User: An arginine juts from a loop beside a leucine-rich helix in my target, an excisionase-family DNA-binding protein from Desulfobacter. What does a minibinder need to fit there?

Target: MEILISELCQSIGVSRTTIERWIRQGKLPVSKKGRTYSFHARDLKNWAEKNHIALNLEPRPAQGPETKVEVSLSTALETGGVYHDIDTGSDVPSVINACVERIEAIPDEFKTDLVQQLVQREEALSTGIGGGIAIPHPRTPLEYLEQPMVSACFLKNPVDYHALDKKPVSTLFFILFPELKFHLHLLSSLALYLRNKQFSEFLKTCPEQSELIEKIDALHLADKT

Starting binder: SGDYLEFQVKLEELADELYDKGYSFEEIKEILKKKVEGRSKPFREVARAAFEDFKPLVEAEDQ

Folding the sequences together gives this model.
Amino acid sequence: MEILISELCQSIGVSRTTIERWIRQGKLPVSKKGRTYSFHARDLKNWAEKNHIALNLEPRPAQGPETKVEVSLSTALETGGVYHDIDTGSDVPSVINACVERIEAIPDEFKTDLVQQLVQREEALSTGIGGGIAIPHPRTPLEYLEQPMVSACFLKNPVDYHALDKKPVSTLFFILFPELKFHLHLLSSLALYLRNKQFSEFLKTCPEQSELIEKIDALHLADKT
Amino acid sequence: SGDYLEFQVKLEELADELYDKGYSFEEIKEILKKKVEGRSKPFREVARAAFEDFKPLVEAEDQ
């Protein structure tokens, strides 16, 4: 099992600077590939025993490379929130603006830029995917976000959103992410649930946030692959 | 509905894979168009949407 320098720092309780000093002094068993340090767990345990250092390498869920994406749809919705009875104008920009104003997790100073990015994306091709649902998302990552999120917005009245099936939209899932890697993961998760007839019929009831998250967790669609 | 979104996701995943293998944006665009040959207009529109999502996001990351 290979251990990353950040994991080692946390396990031993020392700074990265200290670990790097030990590496330069030849005191740590380490492999280097390019600019990346790698530590073999067995070598670290042997070294820790010899040096009387407590090493806490508890088994953890495999996280693979740091680029692996693992965010659940229910966690993303907890972060982004669920909003109801949203009064809008009759066009796409007015819908986006009204919804974004309700999203509490977006700092106010970034809401105007977010609305502009979302509108620009809709101008390329509507995110109204059919069944009264749209999936607004920005053209570029939102670097000010600390974590990805999904905001569900139930409109008071359906609006012509130029959807692929030409039907009005009443439900929007805003897919908001700090890095590109979360985009596909959240889209894929949402697609699994929207294909499920129980879930799509449930959405027509305009569920409260706790009910929506409970339904997602009960169905476990993303975990069944 | 969810069928269009699932299809869009699959096309974006394919575009990402091809980009990692060194395909140009123009090559990727043509490959996505071939995947929707013979499909209905909404599926062809989804293929265009997938490319329009993919290109700007990747360009932002590569800067």
């Amino acid at each position: 099992m290979e251990i990353l320098i950040s994991e080692l720092c946390q396990s031993i309780g020392v700074s990265r600077t200290t670990i790097e000093r030990w590496i330069r002094q030849g005191k740590l068993p380490v492999s280097k590939k390019g600019r990346t340090y790698s530590f073999h767990a067995r070598d670290l345990k042997n070294w820790a025993e010899k040096n009387h250092i407590a090493l806490n390498l508890e088994p953890r869920p495999a996280q693979g490379p740091e680029t692996k994406v693992e965010v659940s749809l229910s966690t993303a919705l907890e972060t982004g929130g669920v909003y109801h009875d949203i009064d809008t104008g009759s066009d796409v920009p007015s819908v986006i603006n009204a919804c974004v104003e309700r999203i509490e997790a977006i700092p106010d100073e970034f809401k105007t830029d977010l609305v502009q990015q979302l509108v620009q994306r809709e101008e390329a091709l509507s995110t109204g995917i059919g069944g009264g649902i749209a999936i607004p998302h920005p053209r570029t990552p939102l670097e000010y976000l600390e974590q990805p999120m999904v905001s569900a917005c139930f409109l008071k009245n359906p609006v012509d959103y130029h959807a692929l099936d030409k039907k009005p939209v009443s439900t929007l899932f805003f897919i908001l992410f700090p890095e590109l890697k979360f985009h596909l993961h959240l889209l894929s998760s949402l697609a699994l649930y929207l294909r499920n007839k129980q879930f799509s019929e449930f959405l027509k009831t305009c569920p409260e946030q706790s009910e929506l998250i409970e339904k997602i967790d009960a169905l476990h669609l993303a975990d069944k692959t | 509905s969810g069928d269009y979104l699932e299809f869009q996701v699959k096309l974006e995943e394919l575009a990402d894979e091809l980009y990692d293998k060194g395909y140009s944006f123009e090559e990727i665009k043509e490959i996505l168009k071939k995947k929707v040959e013979g499909r209905s207009k909404p599926f062809r529109e989804v293929a265009r949407a997938a490319f329009e999502d993919f290109k700007p996001l990747v360009e932002a990351e590569d800067q």

Advisor: Every structure and binding change here is a computed prediction, with no observation behind it. The binder's first helix lies against the target's Ile129, Ile135 and the stretch from His183 to Arg195. Its third helix pairs acidic side chains with the target's Arg121 and that loop arginine, Arg139. Mutations are always in the binder, and residues numbered above 100 are the target's. Each design is compared with the incumbent, the best so far.

User: What about valine in place of Ala49, which touches Leu125, and tyrosine in place of Phe54, which has no lasting contact?

Advisor: This design is predicted to bind better and becomes the incumbent. The binder shifts, Val49 reaches Ala124 as well as Leu125, Tyr54 meets Leu180, and binder Asp53 adds a salt bridge to Arg139. Both larger side chains probably bury more nonpolar surface, though their contributions cannot be separated.

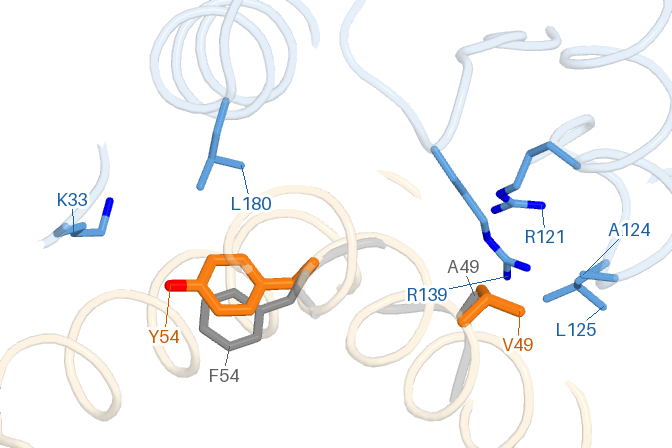
Valine in place of Ala49 and tyrosine in place of Phe54 near Ala124, Leu125 and Leu180, with old side chains gray, new ones orange and target residues blue. Throughout, dashed lines are the polar contacts of just the one model drawn; a bond that most other predictions lack is treated as absent in the text.

User: And tryptophan in place of Asp16, which rests on Leu184, with valine in place of Arg48, which hydrogen-bonds to the Ala124 backbone?

Advisor: The pair is predicted to destabilize the complex greatly. No reliable placement emerges, so new contacts are unknown. Valine's side chain cannot supply that hydrogen bond, and tryptophan may be too bulky.

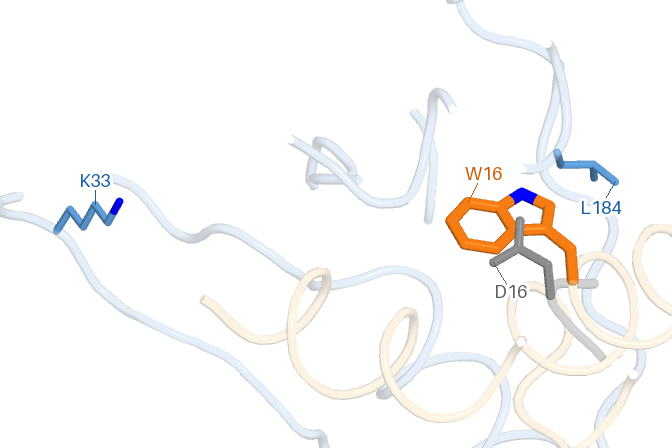
Tryptophan in place of Asp16, near target Leu184.

User: Binder Leu5 sits among Ile129, Ile135, Leu187 and Ala191, while Pro56 grazes Arg139. How about lysine in place of Leu5 and aspartate in place of Pro56?

Advisor: They are expected to hurt badly, and the binder's position becomes uncertain. Burying lysine's charge in a nonpolar patch is one plausible cause.

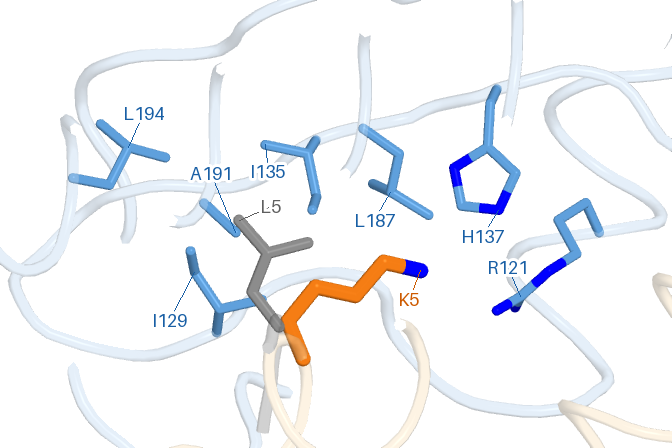
Lysine in place of Leu5, with target Ile129, Ile135, Leu187 and Ala191.

User: What of tryptophan in place of Asp3, which brushes Arg195, and asparagine in place of Glu12, which hydrogen-bonds to His183 and touches Leu184?

Advisor: That design is predicted to bind more weakly. Trp3 finds no stable partner, and Asn12 keeps Leu184 but loses the His183 bond, perhaps because it is shorter.

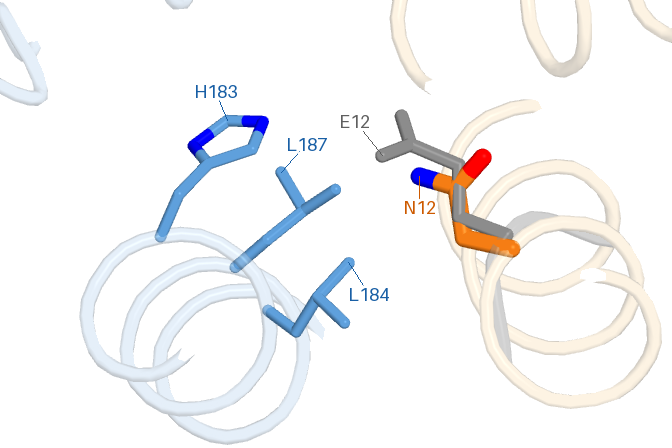
Asparagine in place of Glu12, beside target His183 and Leu184.

User: Binder Leu57 occupies a pocket of Arg139, Thr140, Pro141, Phe177, Leu180 and His183. What happens with glutamate in place of Leu57, plus tyrosine in place of Lys21, which is off the interface?

Advisor: These mutations are predicted to impair binding severely. The complex has no trustworthy arrangement, but a charge likely suits that mostly nonpolar pocket poorly.

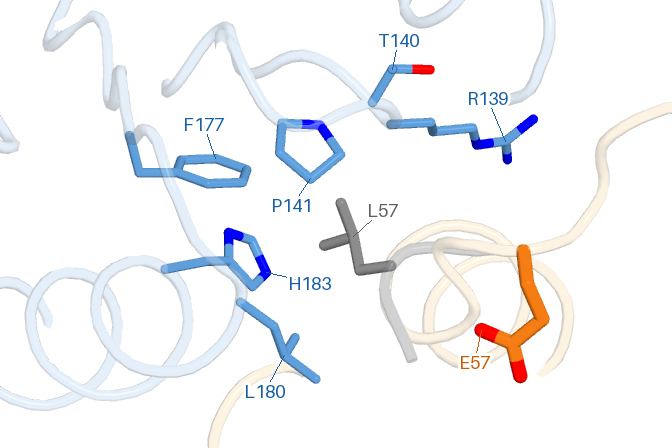
Glutamate in place of Leu57, with target Pro141, Phe177 and Leu180.

User: Suppose glutamate in place of Leu57 comes instead with glutamate in place of Tyr4, which leans on Leu164?

Advisor: This too is predicted to bind far worse, again without a dependable placement. Suspicion falls on the shared Glu57, although neither design isolates it.

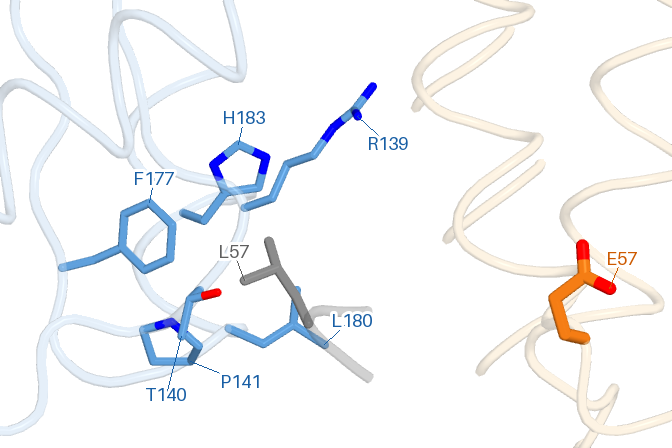
Glutamate in place of Leu57, with target Arg139, Phe177 and His183.

User: Binder Glu45 touches Leu125, and Glu61 lies on Leu180 and bonds to its backbone, close to the like-charged Glu179. What about histidine in place of Glu45 and arginine in place of Glu61?

Advisor: The combination is expected to hurt greatly. His45 keeps Leu125, but Arg61 only skims Leu180. The binder moves, its Arg48 and Val49 leaving Ala124 and its Tyr54 leaving Leu180. Those losses seem to outweigh any relief of charge repulsion.

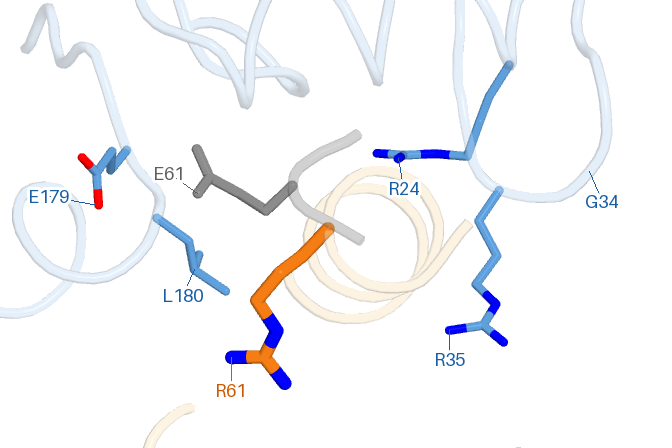
Arginine in place of Glu61, near target Glu179 and Leu180.

User: How about glutamate in place of Asp20, which has no regular partner, and serine in place of Pro56, which grazes Arg139?

Advisor: This design is predicted to bind much more tightly, and both mutations join the incumbent. Ser56 lies against Arg139 and hydrogen-bonds to its backbone, while Glu20 still lacks a partner. Serine is the likelier contributor, since it can donate hydrogen bonds and proline cannot.

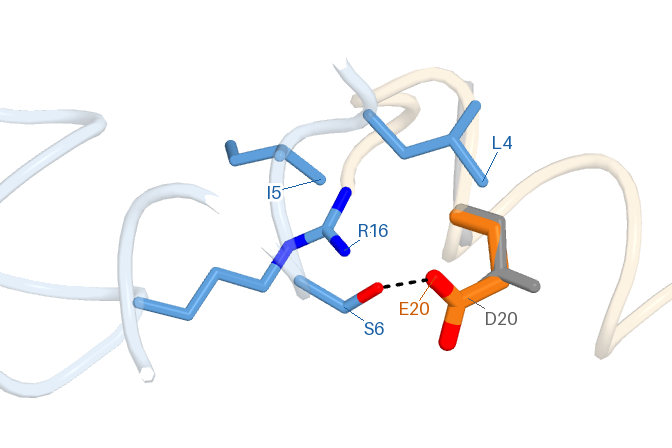
Glutamate in place of Asp20, with the target's Leu4, Ile5, Ser6 and Arg16.

User: And valine in place of Tyr4, which contacts Leu164, with glutamine in place of Tyr19, which sits outside the interface?

Advisor: They are predicted to destabilize the complex. Val4 touches Ile129 instead, Gln19 stays unengaged, and a shift moves binder Leu5 from Leu187 to Leu190. Valine may lack the reach to cover Leu164.

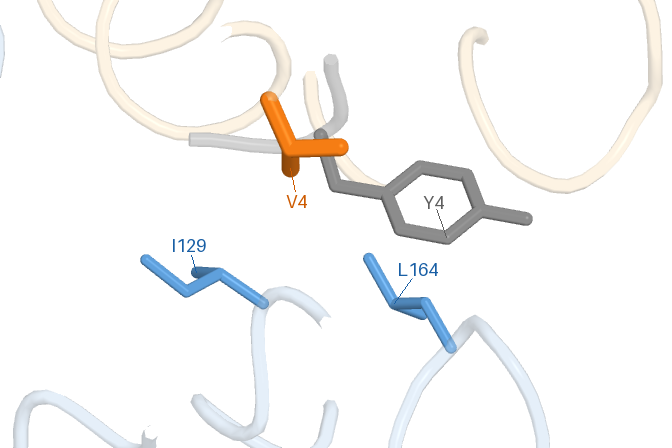
Valine in place of Tyr4, with target Ile129 and Leu164.

User: What about aspartate in place of Tyr4, along with tyrosine in place of Val49, now against Arg121, Ala124 and Leu125?

Advisor: That design is predicted to bind far more weakly. Asp4 gives up Leu164 and hardly reaches Ile129. Tyr49 hydrogen-bonds to Arg121 but leaves Ala124, as does binder Arg48, and binder Glu52 loses its salt bridge to Arg139. The ring may crowd this part of the helix.

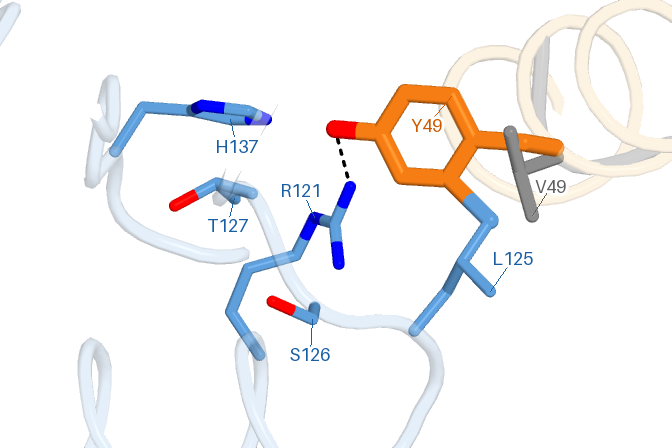
Tyrosine in place of Val49, near target Arg121 and Leu125.

User: What if that same patch gets alanine in place of Val49, and the Phe177 pocket gets glutamine in place of Leu57?

Advisor: Together they are predicted to impair binding sharply. Ala49 retains only Leu125. Gln57 hydrogen-bonds to His183 and the Arg139 backbone but loses Thr140 and Pro141, while binder Glu12 loses its own His183 bond. The new polar contacts apparently cannot repay the lost packing.

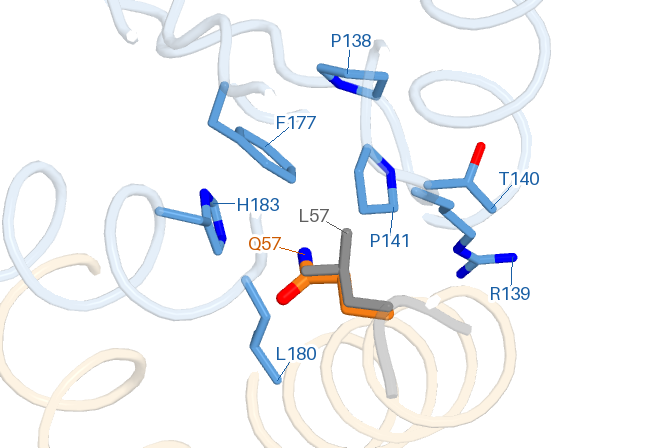
Glutamine in place of Leu57, with target Arg139, Phe177 and His183.

User: How does lysine in place of Leu5, by Ile129 and Ile135, fare with tyrosine in place of Glu12, the partner of His183?

Advisor: The design is predicted to bind much worse. Lys5 touches Ile129 and Leu194 but abandons Ile135, Leu187 and Ala191, possibly to keep its charge exposed. Tyr12 rests on Leu184 and Leu187 without bonding to His183.

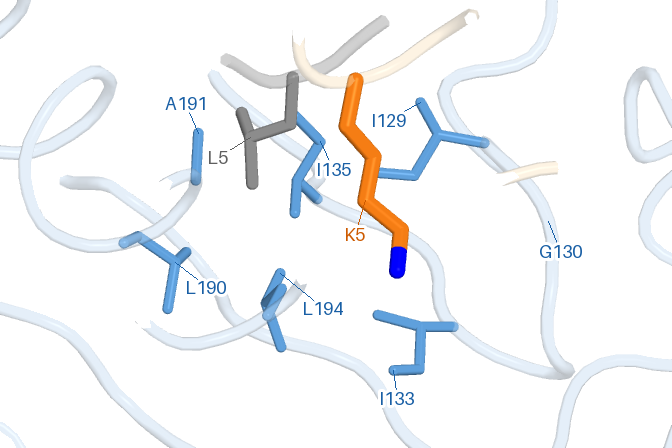
Lysine in place of Leu5, with target Ile129, Ile135 and Leu194.

User: And glutamine in place of Tyr19 with tryptophan in place of Lys21, where neither old residue holds the target?

Advisor: These are expected to hurt a great deal. Gln19 remains unengaged, while Trp21 meets another region, the target's own Met1, Ala41, Arg42, Leu57 and Pro59. The contacts do not explain this outcome.

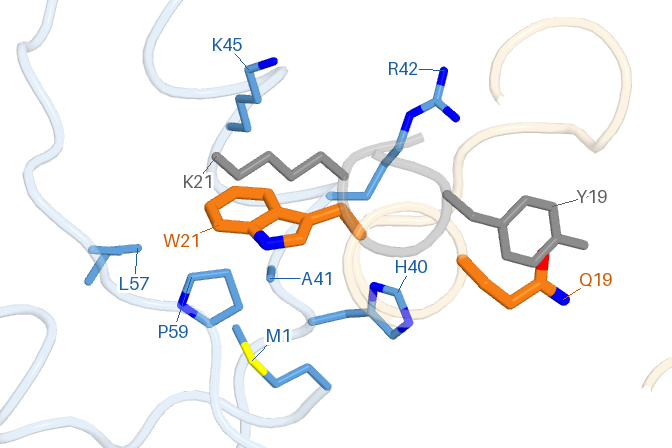
Tryptophan in place of Lys21 and glutamine in place of Tyr19, with the target's Met1, Ala41, Arg42 and Pro59.

User: What of tyrosine in place of Gln8, which lightly touches Arg121 and His137, and asparagine in place of Leu57 in the pocket?

Advisor: The pair is predicted to impair binding. Tyr8 hydrogen-bonds to His137 and meets Leu187, which binder Leu5 loses. Asn57 bonds to the backbones of Arg139 and Thr140 but no longer reaches His183. A small polar group probably fills the pocket less well.

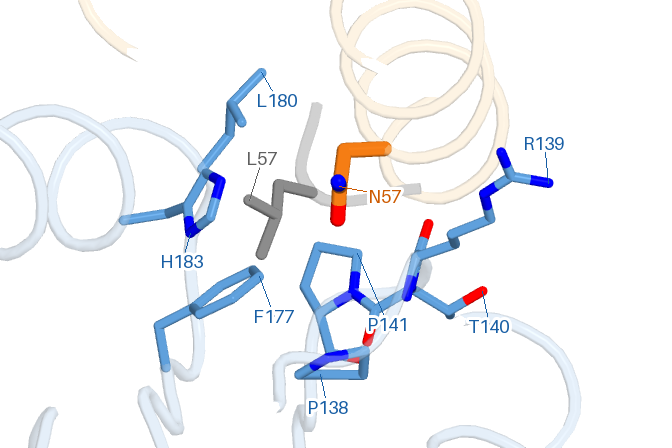
Asparagine in place of Leu57, with target Arg139, Thr140 and His183.

User: How about leucine in place of Glu6, which forms a salt bridge with Arg195, and tyrosine in place of Asp16, on Leu184?

Advisor: This design is predicted to bind worse. Leu6 touches Ala191 and Arg195 but offers no charge, and Tyr16 leaves Leu184. Binder Asp3 picks up a bridge to Arg195, seemingly too little to compensate.

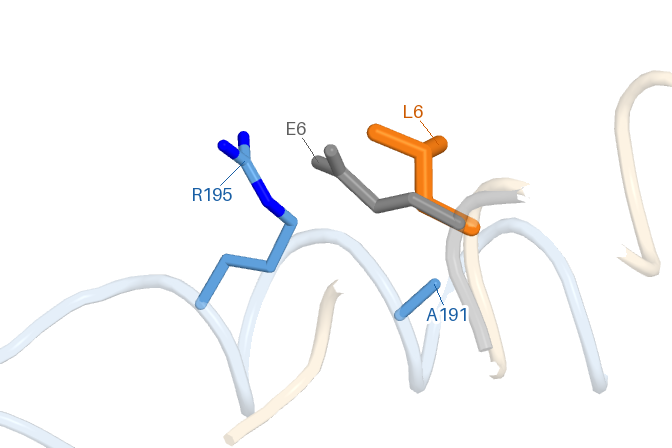
Leucine in place of Glu6, beside target Ala191 and Arg195.

User: And alanine in place of Val9, which contacts Leu187 and Ser188, with isoleucine in place of Leu57 in the pocket?

Advisor: They are predicted to stabilize the complex, making this the incumbent. Ala9 keeps Leu187, and Ile57 holds the whole pocket except Thr140 while adding a main-chain hydrogen bond to Arg139. The binder shifts, its Leu5 gaining Leu190 and its Glu61 escaping Glu179. Either mutation might allow this better seating.

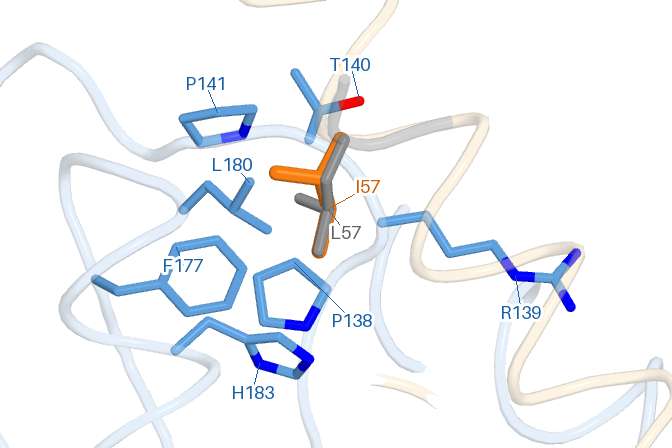
Isoleucine in place of Leu57, with target Arg139, Pro141, Phe177 and Leu180.

User: What about lysine in place of Glu6, paired with Arg195, and proline in place of Ser56, bonded to the Arg139 backbone?

Advisor: These mutations are predicted to destabilize the complex severely, leaving no credible placement. Lysine would presumably repel Arg195, and proline removes serine's hydroxyl.

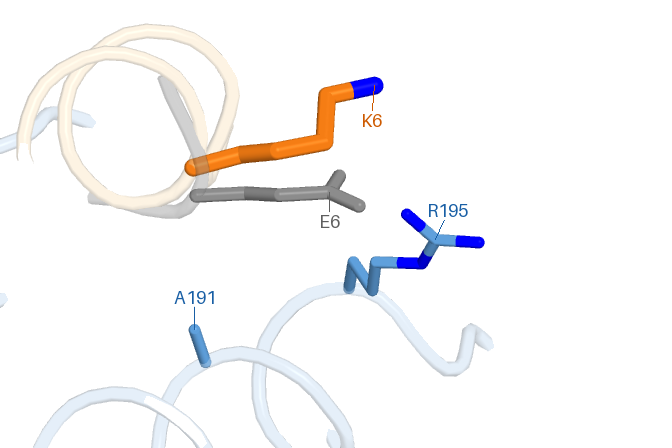
Lysine in place of Glu6, near target Ala191 and Arg195.

User: And tryptophan in place of Ile57 in the pocket, with arginine in place of Glu61, which now touches Pro141 as well as Leu180?

Advisor: That design is predicted to bind much more weakly. Trp57 reaches His137 and bonds to the Pro138 and Arg139 backbones, but loses Pro141. Arg61 again forfeits the Leu180 backbone bond, a possible cause, so tryptophan's own effect is unclear.

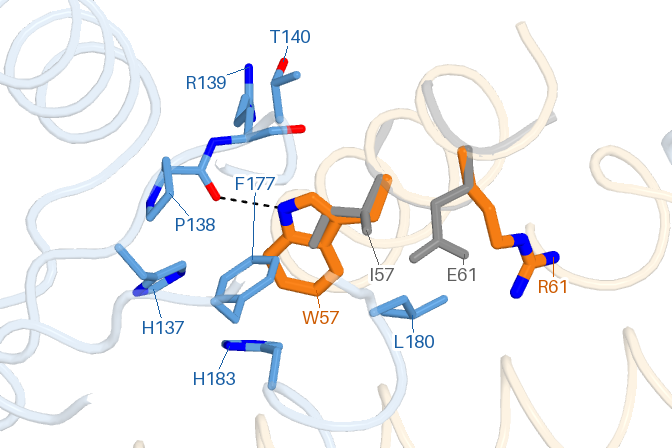
Tryptophan in place of Ile57 and arginine in place of Glu61, with target His137, Pro138, Arg139 and Leu180.

User: Which design is best overall?

Advisor: It is the incumbent carrying Ala9, Glu20, Val49, Tyr54, Ser56 and Ile57, predicted to bind far better than the start through a confidently modelled interface.

Final binder: SGDYLEFQAKLEELADELYEKGYSFEEIKEILKKKVEGRSKPFREVARVAFEDYKSIVEAEDQ

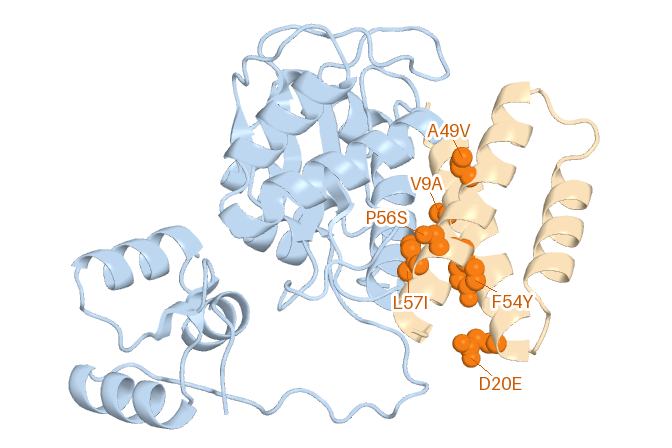
The whole final complex, with the target pale blue, the binder pale orange and side chains that differ from the start as orange spheres.

User: So what does this target want from a binder?

Advisor: The predictions favor two aliphatic anchors: binder Leu5 against Ile129 and Ile135, and isoleucine or leucine at position 57 against Phe177 and Leu180. Around them they favor binder Tyr4 on Leu164, a compact valine at 49 on Ala124 and Leu125, Tyr54 on Leu180, and a small nonpolar residue at 9 on Leu187.

They also favor matched polar partners. Arg139 takes a hydrogen bond from binder Ser56 and salt bridges from Glu52 and Asp53. The binder's Glu6 pairs with Arg195, Glu12 with His183, Arg48 with the Ala124 backbone and Glu61 with the Leu180 backbone.

They disfavor charged or polar anchors, reversed charges at 6 and 61, and bulky rings that gain contacts at the expense of existing ones. Because the mutations come in pairs, each single-position preference remains an inference.